Mutations in a nanobody against a DUF3140 domain protein from Thioclava, step by step

The starting design is a nanobody of 114 residues, and it sits on a strongly acidic patch of its target, a DUF3140 domain-containing protein from Thioclava. The structures and the rankings below all come from computation, not from measurement, so every statement about binding is a prediction.

Target sequence: MTQDEQRDILDDWHDLMNMKPAELEAWLDTEESRSACAMLGQNGQLTALKVLELARLKPTDLTAAEWSKMREITFDIERTLAAGRPADLSQQAAWRYALMNCGHDPLRY

Starting nanobody: DVQLQESGGGLVQAGGSLRLSCAASGSLSSMKNVGWWRQAPGKEREFVARIRSDGRKKLADSVKGRFTISIDSAENTLALQMNRLKPEDTAVYYCFALENPFYWGQGTQVTVSS

Predicted starting complex, target first:
């Protein structure tokens, strides 16, 4: 993986990870987080735990596998956002909660 | 809020070209990244191309060498030049801008006939 690819991954990560670690930890204790479907094809809360682990590491300490995982998570967030906010309110909640289990609250500024 | 409006879609024969445009109410060159996704009938939306505020570009492998993405800062428009079009490029093309939150256009239909 090139330095340009690593820079792109870090920029995407910082743009998309808009929940602070403490906020993400608190979110994981909610029933909404536990019940959120794996809209991204991933086990919902396991992704959030991986986000917390990765957020603690310096870029110089990341392994090739960890770089690939960061890219996977950020791309899954982007793909879910590209699918658009569902018109149905119950589906809107599921969409938002799945993203929050990846560290992204789509309603946050 | 950023308003995005796509134009330039249409029907074109395979091997032809189209140029899509996206007009924005906010400055595109100051946004973190702007680009295009597309959705073919019965398929999930897929990434096409994006350009970051520092000028770095990324294109999907399926369109590299055929599509070019650019920003016209004077006209404040995002463009997607699509050359050597194939029937598999048939999709609704959506402009997007990342400025927290994400902003999306309504889409423009591109149909590539044999």
């Amino acid at each position: 993986m090139t330095q340009d690819e690593q820079r792109d991954i870090l920029d995407d990560w910082h743009d998309l990870m808009n929940m602070k670690p403490a906020e993400l930890e608190a979110w994981l204790d909610t029933e909404e987080s536990r019940s959120a479907c794996a809209m991204l094809g991933q086990n919902g809360q396991l992704t959030a735990l991986k986000v917390l682990e990765l957020a603690r590491l310096k870029p110089t300490d990341l392994t090739a596998a960890e770089w690939s995982k960061m890219r996977e998570i950020t791309f899954d967030i982007e793909r879910t956002l590209a699918a658009g906010r569902p018109a149905d309110l119950s589906q809107q909640a599921a969409w938002r909660y799945a993203l929050m289990n990846c560290g992204h609250d789509p309603l946050r500024y | 809020d950023v308003q995005l409006q796509e134009s330039g879609g249409g029907l074109v024969q395979a091997g032809g070209s189209l140029r899509l445009s996206c007009a924005a109410s906010g400055s595109l060159s100051s946004m973190k990244n702007v680009g295009w996704w597309r959705q073919a009938p019965g398929k999930e939306r897929e990434f096409v191309a994006r350009i970051r505020s520092d000028g770095r570009k990324k294109l999907a492998d399926s369109v590299k060498g055929r599509f070019t993405i650019s920003i016209d800062s004077a006209e404040n428009t995002l463009a997607l030049q699509m050359n050597r079009l194939k029937p598999e490029d048939t999709a609704v093309y959506y402009c997007f801008a990342l400025e927290n939150p994400f902003y999306w256009g309504q889409g423009t239909q591109v149909t590539v006939s044999s």

Residues are numbered sequentially along each chain as shown, so nanobody positions may differ from standard antibody numbering. The target's surface here is mostly helical. Asp8, Asp11, Asp12, Asp15 and Glu78 supply negative charge, Leu16, Leu81 and Ala82 form a greasy strip, and His104, Arg108 and Tyr109 lie in a nearby loop. In the starting model, the second binding loop (CDR2) faced the acids: the binder's Arg50 formed salt bridges with Asp8 and Asp12, Arg52 with Asp12 and Asp15, and Arg56 with Asp8 and Asp11. CDR3 covered the greasy strip, with Phe102 on Leu16 and Leu81 and Leu98 against Asp15. The framework residues Trp37, Arg45 and Trp104 rested on the Ala82 end.

Step one was tyrosine in place of Arg52 in CDR2. The arginine packed against the target's Asp11 and formed salt bridges with Asp12 and Asp15. The mutation was computed to be unfavorable, and the starting design remained the best. The model gave no reliable placement for Tyr52, so its contacts can't be read. A likely reason is that tyrosine has no positive charge to offer these acids.

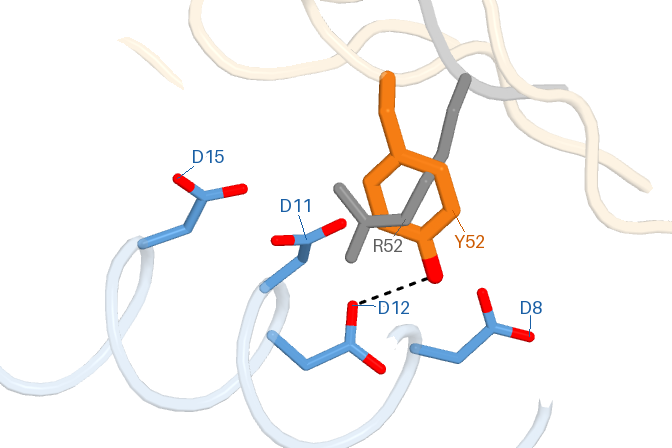
Tyrosine (orange) in place of the binder's Arg52 (gray), with the target's Asp8, Asp11, Asp12 and Asp15 in blue. Each close-up shows one of several predicted models, with close polar atoms joined by dashes; a bond that most other predictions lack is treated as absent in the text.

Step two was tyrosine in place of Phe102 in CDR3, where the phenylalanine lay on the target's Leu16 and Leu81. This version ranked higher and became the best design so far. Tyr102 kept the same two leucine contacts, so the contacts don't explain the gain. All that can be said is that the added hydroxyl was tolerated while the aromatic ring stayed on the leucines.

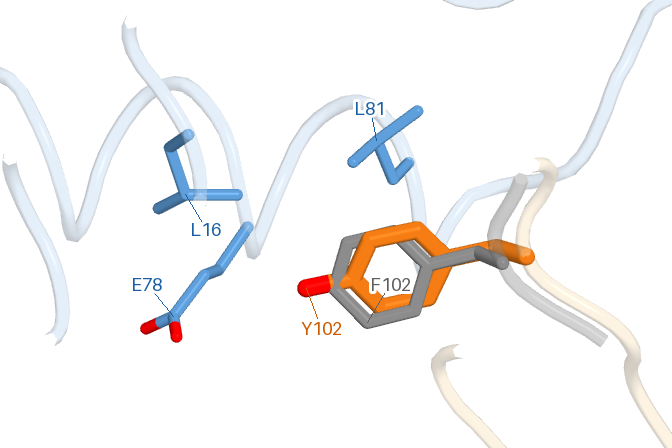
Tyrosine in place of the binder's Phe102, near the target's Leu16, Glu78 and Leu81.

Step three was aspartate in place of Arg56 in CDR2. The arginine made salt bridges with the target's Asp8 and Asp11, while also lying close to Arg7, a like charge. The mutation was predicted to diminish binding by a large margin and was not kept. Asp56 had no dependable position in the model. The probable cause is charge: a negative side chain replaced a positive one beside two acids.

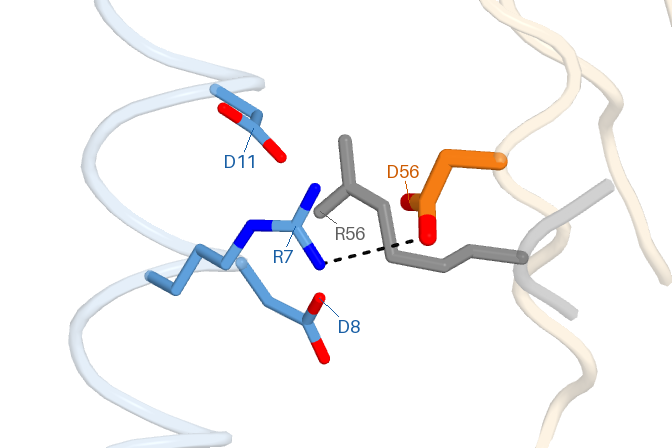
Aspartate in place of the binder's Arg56, with the target's Arg7, Asp8 and Asp11.

Step four was tryptophan in place of Asn33 in CDR1. The asparagine made only marginal contact with the target's Asp15. The predicted effect was positive, and the mutation was carried forward. Trp33 packed against Asp12, Asp15, Leu16 and Glu78 and hydrogen-bonded to Asp15. In exchange, the salt bridge from the binder's Asp54 to Arg7 disappeared, as did Tyr102's contact with Leu16. The gain probably reflects a large aromatic side chain filling space that a small polar one left open.

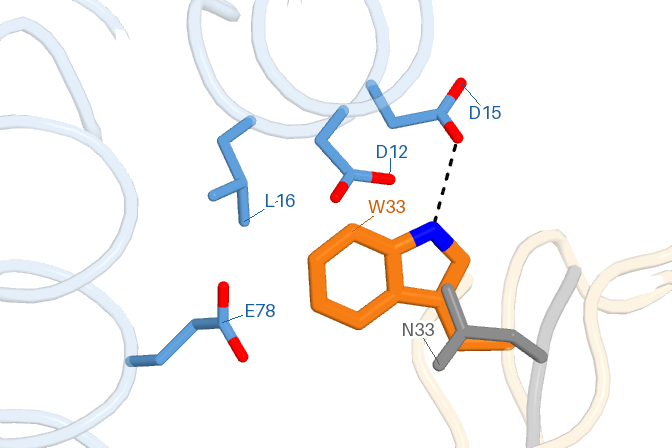
Tryptophan in place of the binder's Asn33, with the target's Asp12, Asp15, Leu16 and Glu78.

Step five was proline in place of Tyr102, which by now rested on Leu81 alone. The result ranked much lower, and the best design so far stood. Pro102 could not be placed with confidence. Proline is small, lacks an aromatic ring and restricts the backbone, any of which may have hurt.

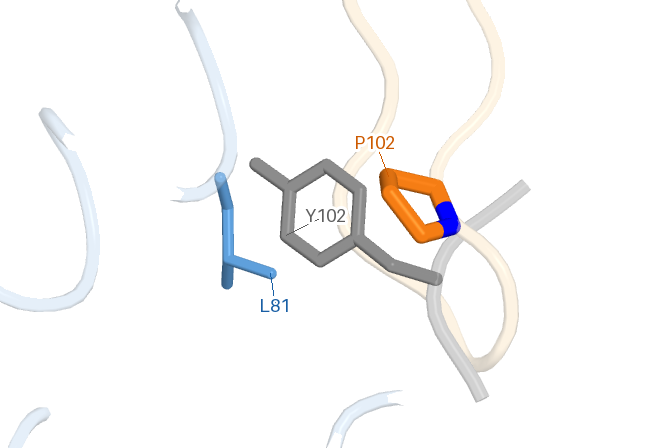
Proline in place of the binder's Tyr102, beside the target's Leu81.

Step six was lysine in place of Arg50 in CDR2, a residue then in a salt bridge with Asp12. The change was computed to be unfavorable and was dropped. On paper Lys50 did well, bridging to both Asp12 and Glu78, and the binder's Arg52 and Lys58 picked up salt bridges to Asp11 and Asp12. However, Trp33 lost its packing on Asp12, Leu16 and Glu78, and that loss may have outweighed the added charge pairs.

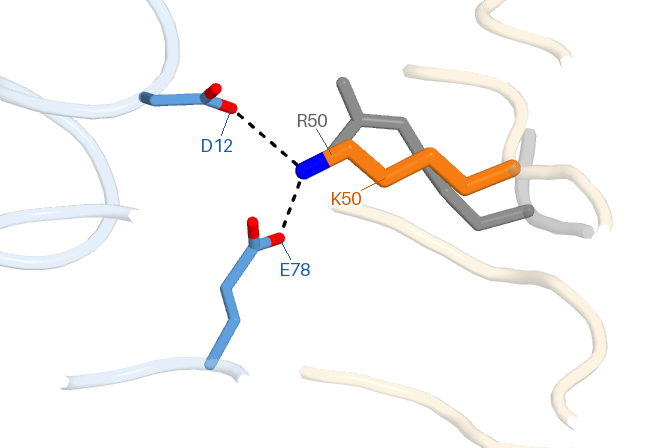
Lysine in place of the binder's Arg50, with the target's Asp12 and Glu78.

Step seven combined two mutations: tyrosine in place of Lys58 in CDR2, and aspartate in place of Asn100 in CDR3. Lys58 was only just within reach of Asp12 and Glu78, while Asn100 packed against Tyr109. The pair ranked lower and was not kept. The whole binder moved in the model: Tyr58 settled on Glu5, Arg71 and Phe75, Asp100 stayed on Tyr109, and Trp33 lost its contacts with Asp12 and Asp15. Arg50 gained a salt bridge with Glu78 but came near the target's Arg71, a like charge. The shift may account for the drop, but the two mutations can't be separated.

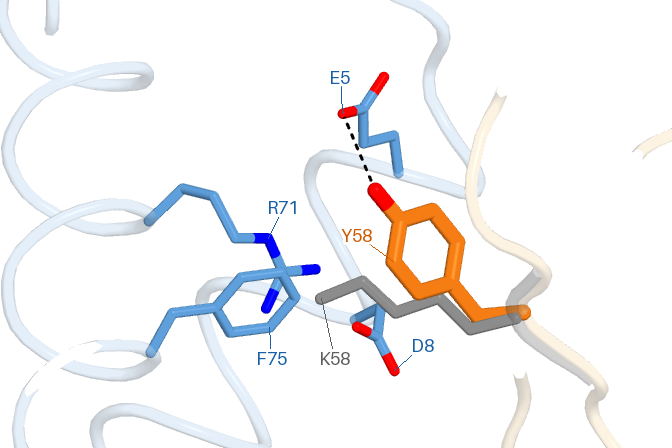
Tyrosine in place of the binder's Lys58, with the old binder laid onto the new pose and the target's Glu5, Asp8, Arg71 and Phe75 shown.

Step eight also had two mutations: proline in place of Ser53 in CDR2, which had no steady contact with the target, and tyrosine in place of Leu98 in CDR3, which lightly touched Asp15 and Leu16. Together they were predicted to boost binding, and both were carried forward. Tyr98 hydrogen-bonded to the backbone of Asp15 and packed on Leu16 and His104, while Pro53 still had no steady contact. Elsewhere, Lys32 gained a salt bridge with Asp15 and Arg50 one with Glu78; Trp33 lost its hydrogen bond to Asp15, and Arg45 its packing on Ala82. The new contacts point towards Tyr98, whose side chain is both aromatic and polar, but a share for Pro53 can't be excluded.

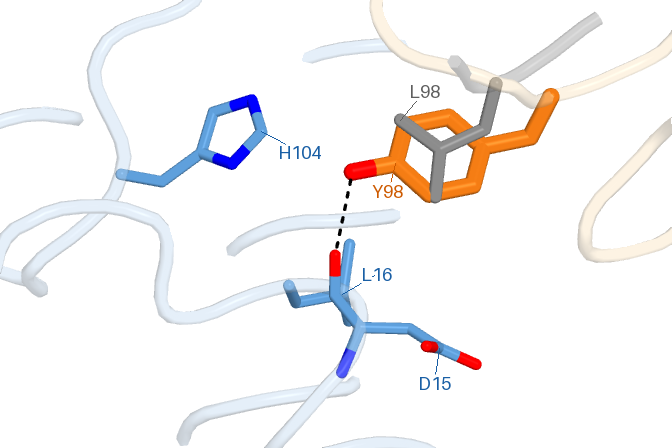
Tyrosine in place of the binder's Leu98, with the target's Asp15, Leu16 and His104.

Step nine paired threonine in place of Lys57, a CDR2 residue without steady target contact, with glutamine in place of Asn100, which packed on Tyr109. The predicted effect was close to neutral, so the best design so far was unchanged. Gln100 hydrogen-bonded to the backbone of Asp105 and Arg108 and packed on Arg108, while Thr57 touched nothing steadily. Perhaps the new polar contacts merely made up for the lost packing on Tyr109.

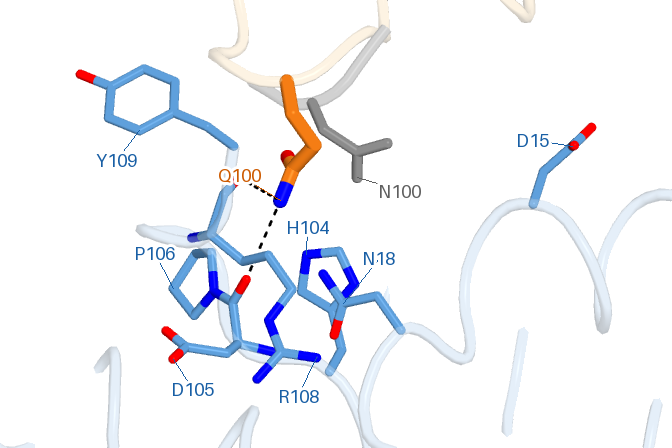
Glutamine in place of the binder's Asn100, among the target's Asp15, Asn18, His104, Asp105, Pro106, Arg108 and Tyr109.

Step ten put tyrosine in place of Asn100, again from its spot on Tyr109, and phenylalanine in place of Tyr102, which lay on Leu81. The pair ranked lower and was set aside. The contacts don't explain this, since Tyr100 kept Tyr109 and added a hydrogen bond to the backbone of Asp15, and Phe102 reached both Leu16 and Leu81. Losing the Tyr102 hydroxyl would fit the result of step two, but Tyr100 may equally be to blame.

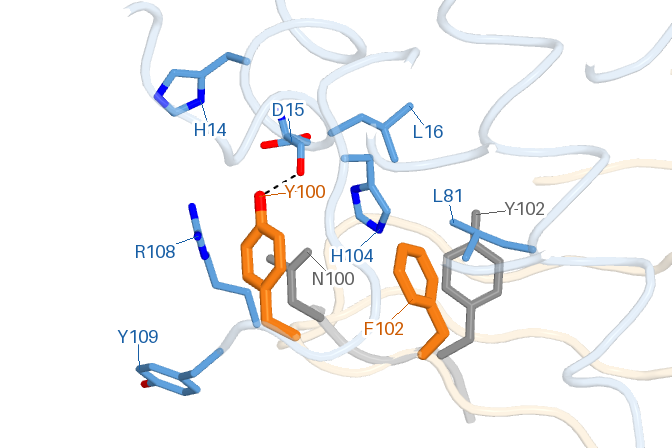
Tyrosine in place of the binder's Asn100 and phenylalanine in place of Tyr102, with the target's His14, Asp15, Leu16, Leu81, His104, Arg108 and Tyr109.

Step eleven joined valine in place of Arg56, which held Asp8 and Asp11 by salt bridges, with phenylalanine in place of Tyr98, which held the Asp15 backbone, Leu16 and His104. The predicted effect was strongly negative, and neither mutation was kept. Val56 only grazed Asp8, and Phe98 only grazed Leu16. One change removed a charge and the other a hydroxyl, and both may have contributed.

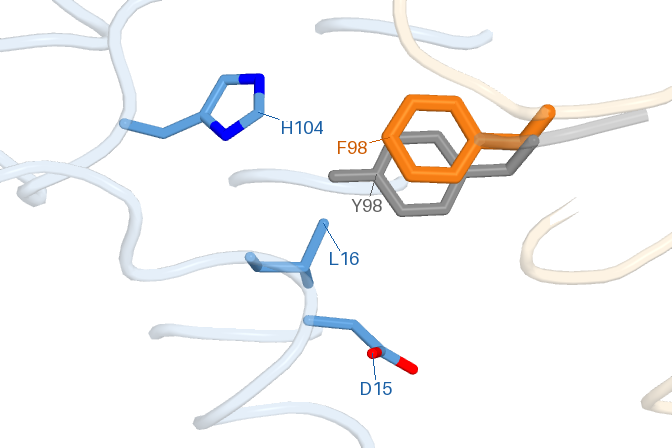
Phenylalanine in place of the binder's Tyr98, with the target's Asp15, Leu16 and His104.

Step twelve was leucine in place of Ser29 in CDR1, a residue with no steady target contact. It came out about level with the best design so far, which was retained. Leu29 found no steady contact either, which fits a position too far from the target to matter much.

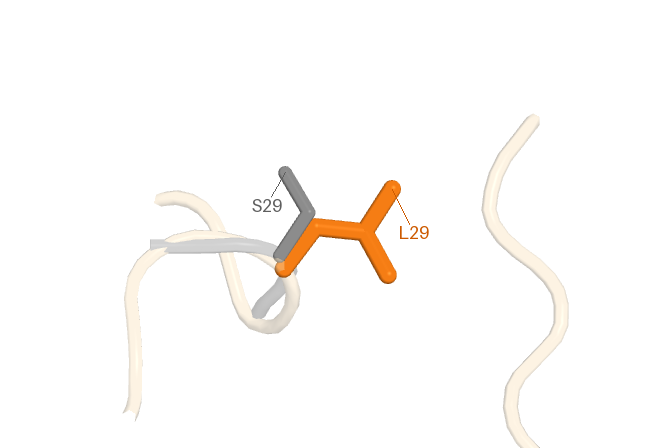
Leucine in place of the binder's Ser29, with no target residue close enough to be drawn.

Step thirteen combined threonine in place of Arg56, the partner of Asp8 and Asp11, with aspartate in place of Tyr102, which packed on Leu81. The double mutant ranked far lower and was rejected. Neither new residue had a trustworthy placement. Loss of positive charge at 56 and a charged group facing a leucine at 102 are both plausible causes, and the pair can't be untangled.

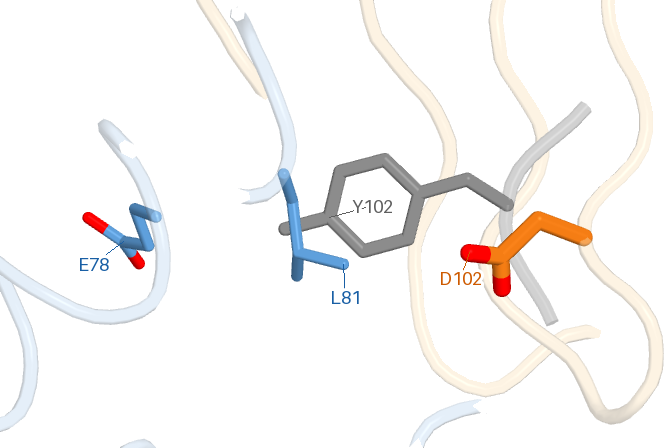
Aspartate in place of the binder's Tyr102, near the target's Glu78 and Leu81.

Step fourteen was glutamine in place of Asn100 on its own, starting again from the packing on Tyr109. It was computed to be neither clearly favorable nor unfavorable, and the best design so far stayed. This time Gln100 packed on and hydrogen-bonded to Asn18, and hydrogen-bonded to the backbone of Arg108. As in step nine, polar contacts seem to have traded evenly for the packing on Tyr109.

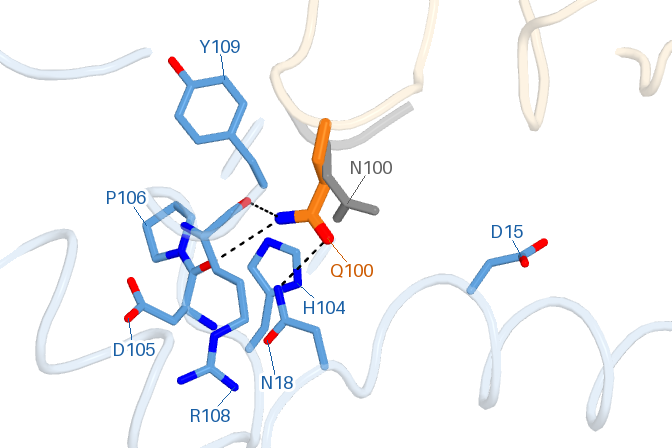
Glutamine alone in place of the binder's Asn100, among the target's Asp15, Asn18, His104, Asp105, Pro106, Arg108 and Tyr109.

Step fifteen was histidine in place of Arg56, with the salt bridges to Asp8 and Asp11 again at stake. Binding was predicted to diminish greatly, and the mutation was discarded. His56 packed on Arg7 and Asp8 and hydrogen-bonded to Asp8, but had no contact with Asp11. Histidine is shorter than arginine and usually mostly uncharged at neutral pH, so it probably answers the two acids less well.

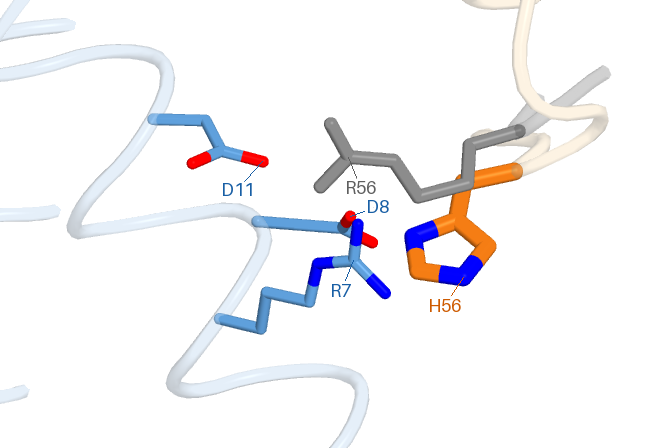
Histidine in place of the binder's Arg56, with the target's Arg7, Asp8 and Asp11.

Step sixteen was lysine in place of the same Arg56, which keeps the positive charge. It ranked lower, though not by the wide margin seen with histidine, and was not adopted. Lys56 kept a salt bridge with Asp8 but not the one with Asp11. Charge alone therefore seems insufficient here, and arginine's broader charged group may suit a pair of acids better.

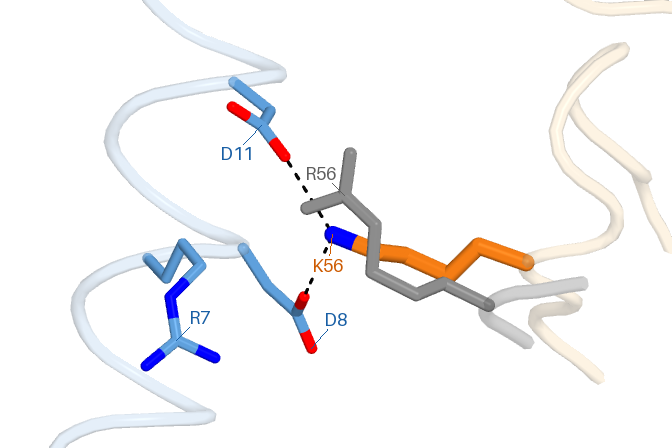
Lysine in place of the binder's Arg56, with the target's Arg7, Asp8 and Asp11.

Step seventeen was glutamine in place of Arg50, which now bridged both Asp12 and Glu78. The predicted effect was negative, and arginine stayed. Gln50 was left with a marginal contact to Glu78, as might be expected of a side chain that is polar but uncharged.

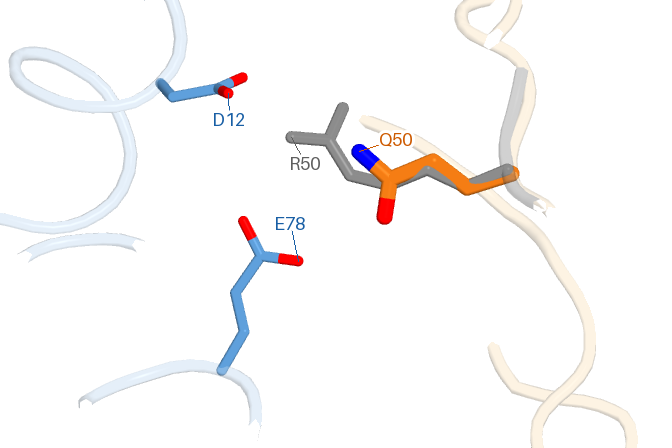
Glutamine in place of the binder's Arg50, with the target's Asp12 and Glu78.

Step eighteen was histidine in place of Arg50, set against the same two salt bridges. It was computed to be highly unfavorable, and the best design so far was left as it was. His50 had no reliable position. The shorter, mostly neutral side chain probably can't replace arginine between two acids.

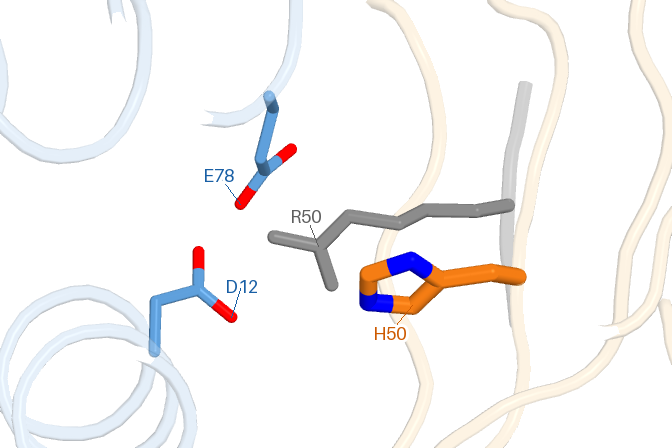
Histidine in place of the binder's Arg50, with the target's Asp12 and Glu78.

That was the last step. The overall best was the design from step eight, which carries Trp33, Pro53, Tyr98 and Tyr102. It ranked far above the starting design, although its modelled interface is only moderately confident.

Final nanobody: DVQLQESGGGLVQAGGSLRLSCAASGSLSSMKWVGWWRQAPGKEREFVARIRPDGRKKLADSVKGRFTISIDSAENTLALQMNRLKPEDTAVYYCFAYENPYYWGQGTQVTVSS

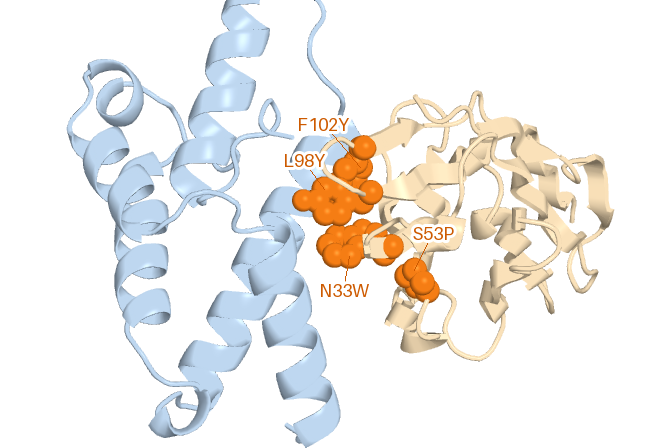
The whole final complex, with the target in pale blue, the binder in pale orange, and the side chains that differ from the start as orange spheres.

What the predictions favor for this target is, first, arginine in CDR2 facing the acidic helices. At position 56, every replacement ranked lower; lysine, tested alone, lost less than aspartate or histidine, while valine and threonine were only tested alongside other mutations. At position 50, lysine, glutamine and histidine all ranked lower, histidine by the most. Position 52 also favors arginine, though only tyrosine was tried against it.

Second, they favor large aromatic side chains around the greasy strip. Tryptophan at 33 covers Asp15, Leu16 and Glu78. Tyrosine at 102 sits on Leu81 and ranked above phenylalanine, for reasons the contacts don't show; proline there was heavily penalized. Tyrosine at 98 looks useful for reaching the Asp15 backbone, Leu16 and His104, but it was only ever tested, whether gained or lost, together with another mutation.

Position 100, near Tyr109, accepts asparagine or glutamine about equally, while aspartate and tyrosine there remain unresolved because each came with a second change. Position 29 appears to have little influence, and the same may hold for 57. The main things to avoid are negative charge facing Asp8 and Asp11, neutral or short stand-ins for the arginines at 50 and 56, and the loss of the aromatic ring at 102.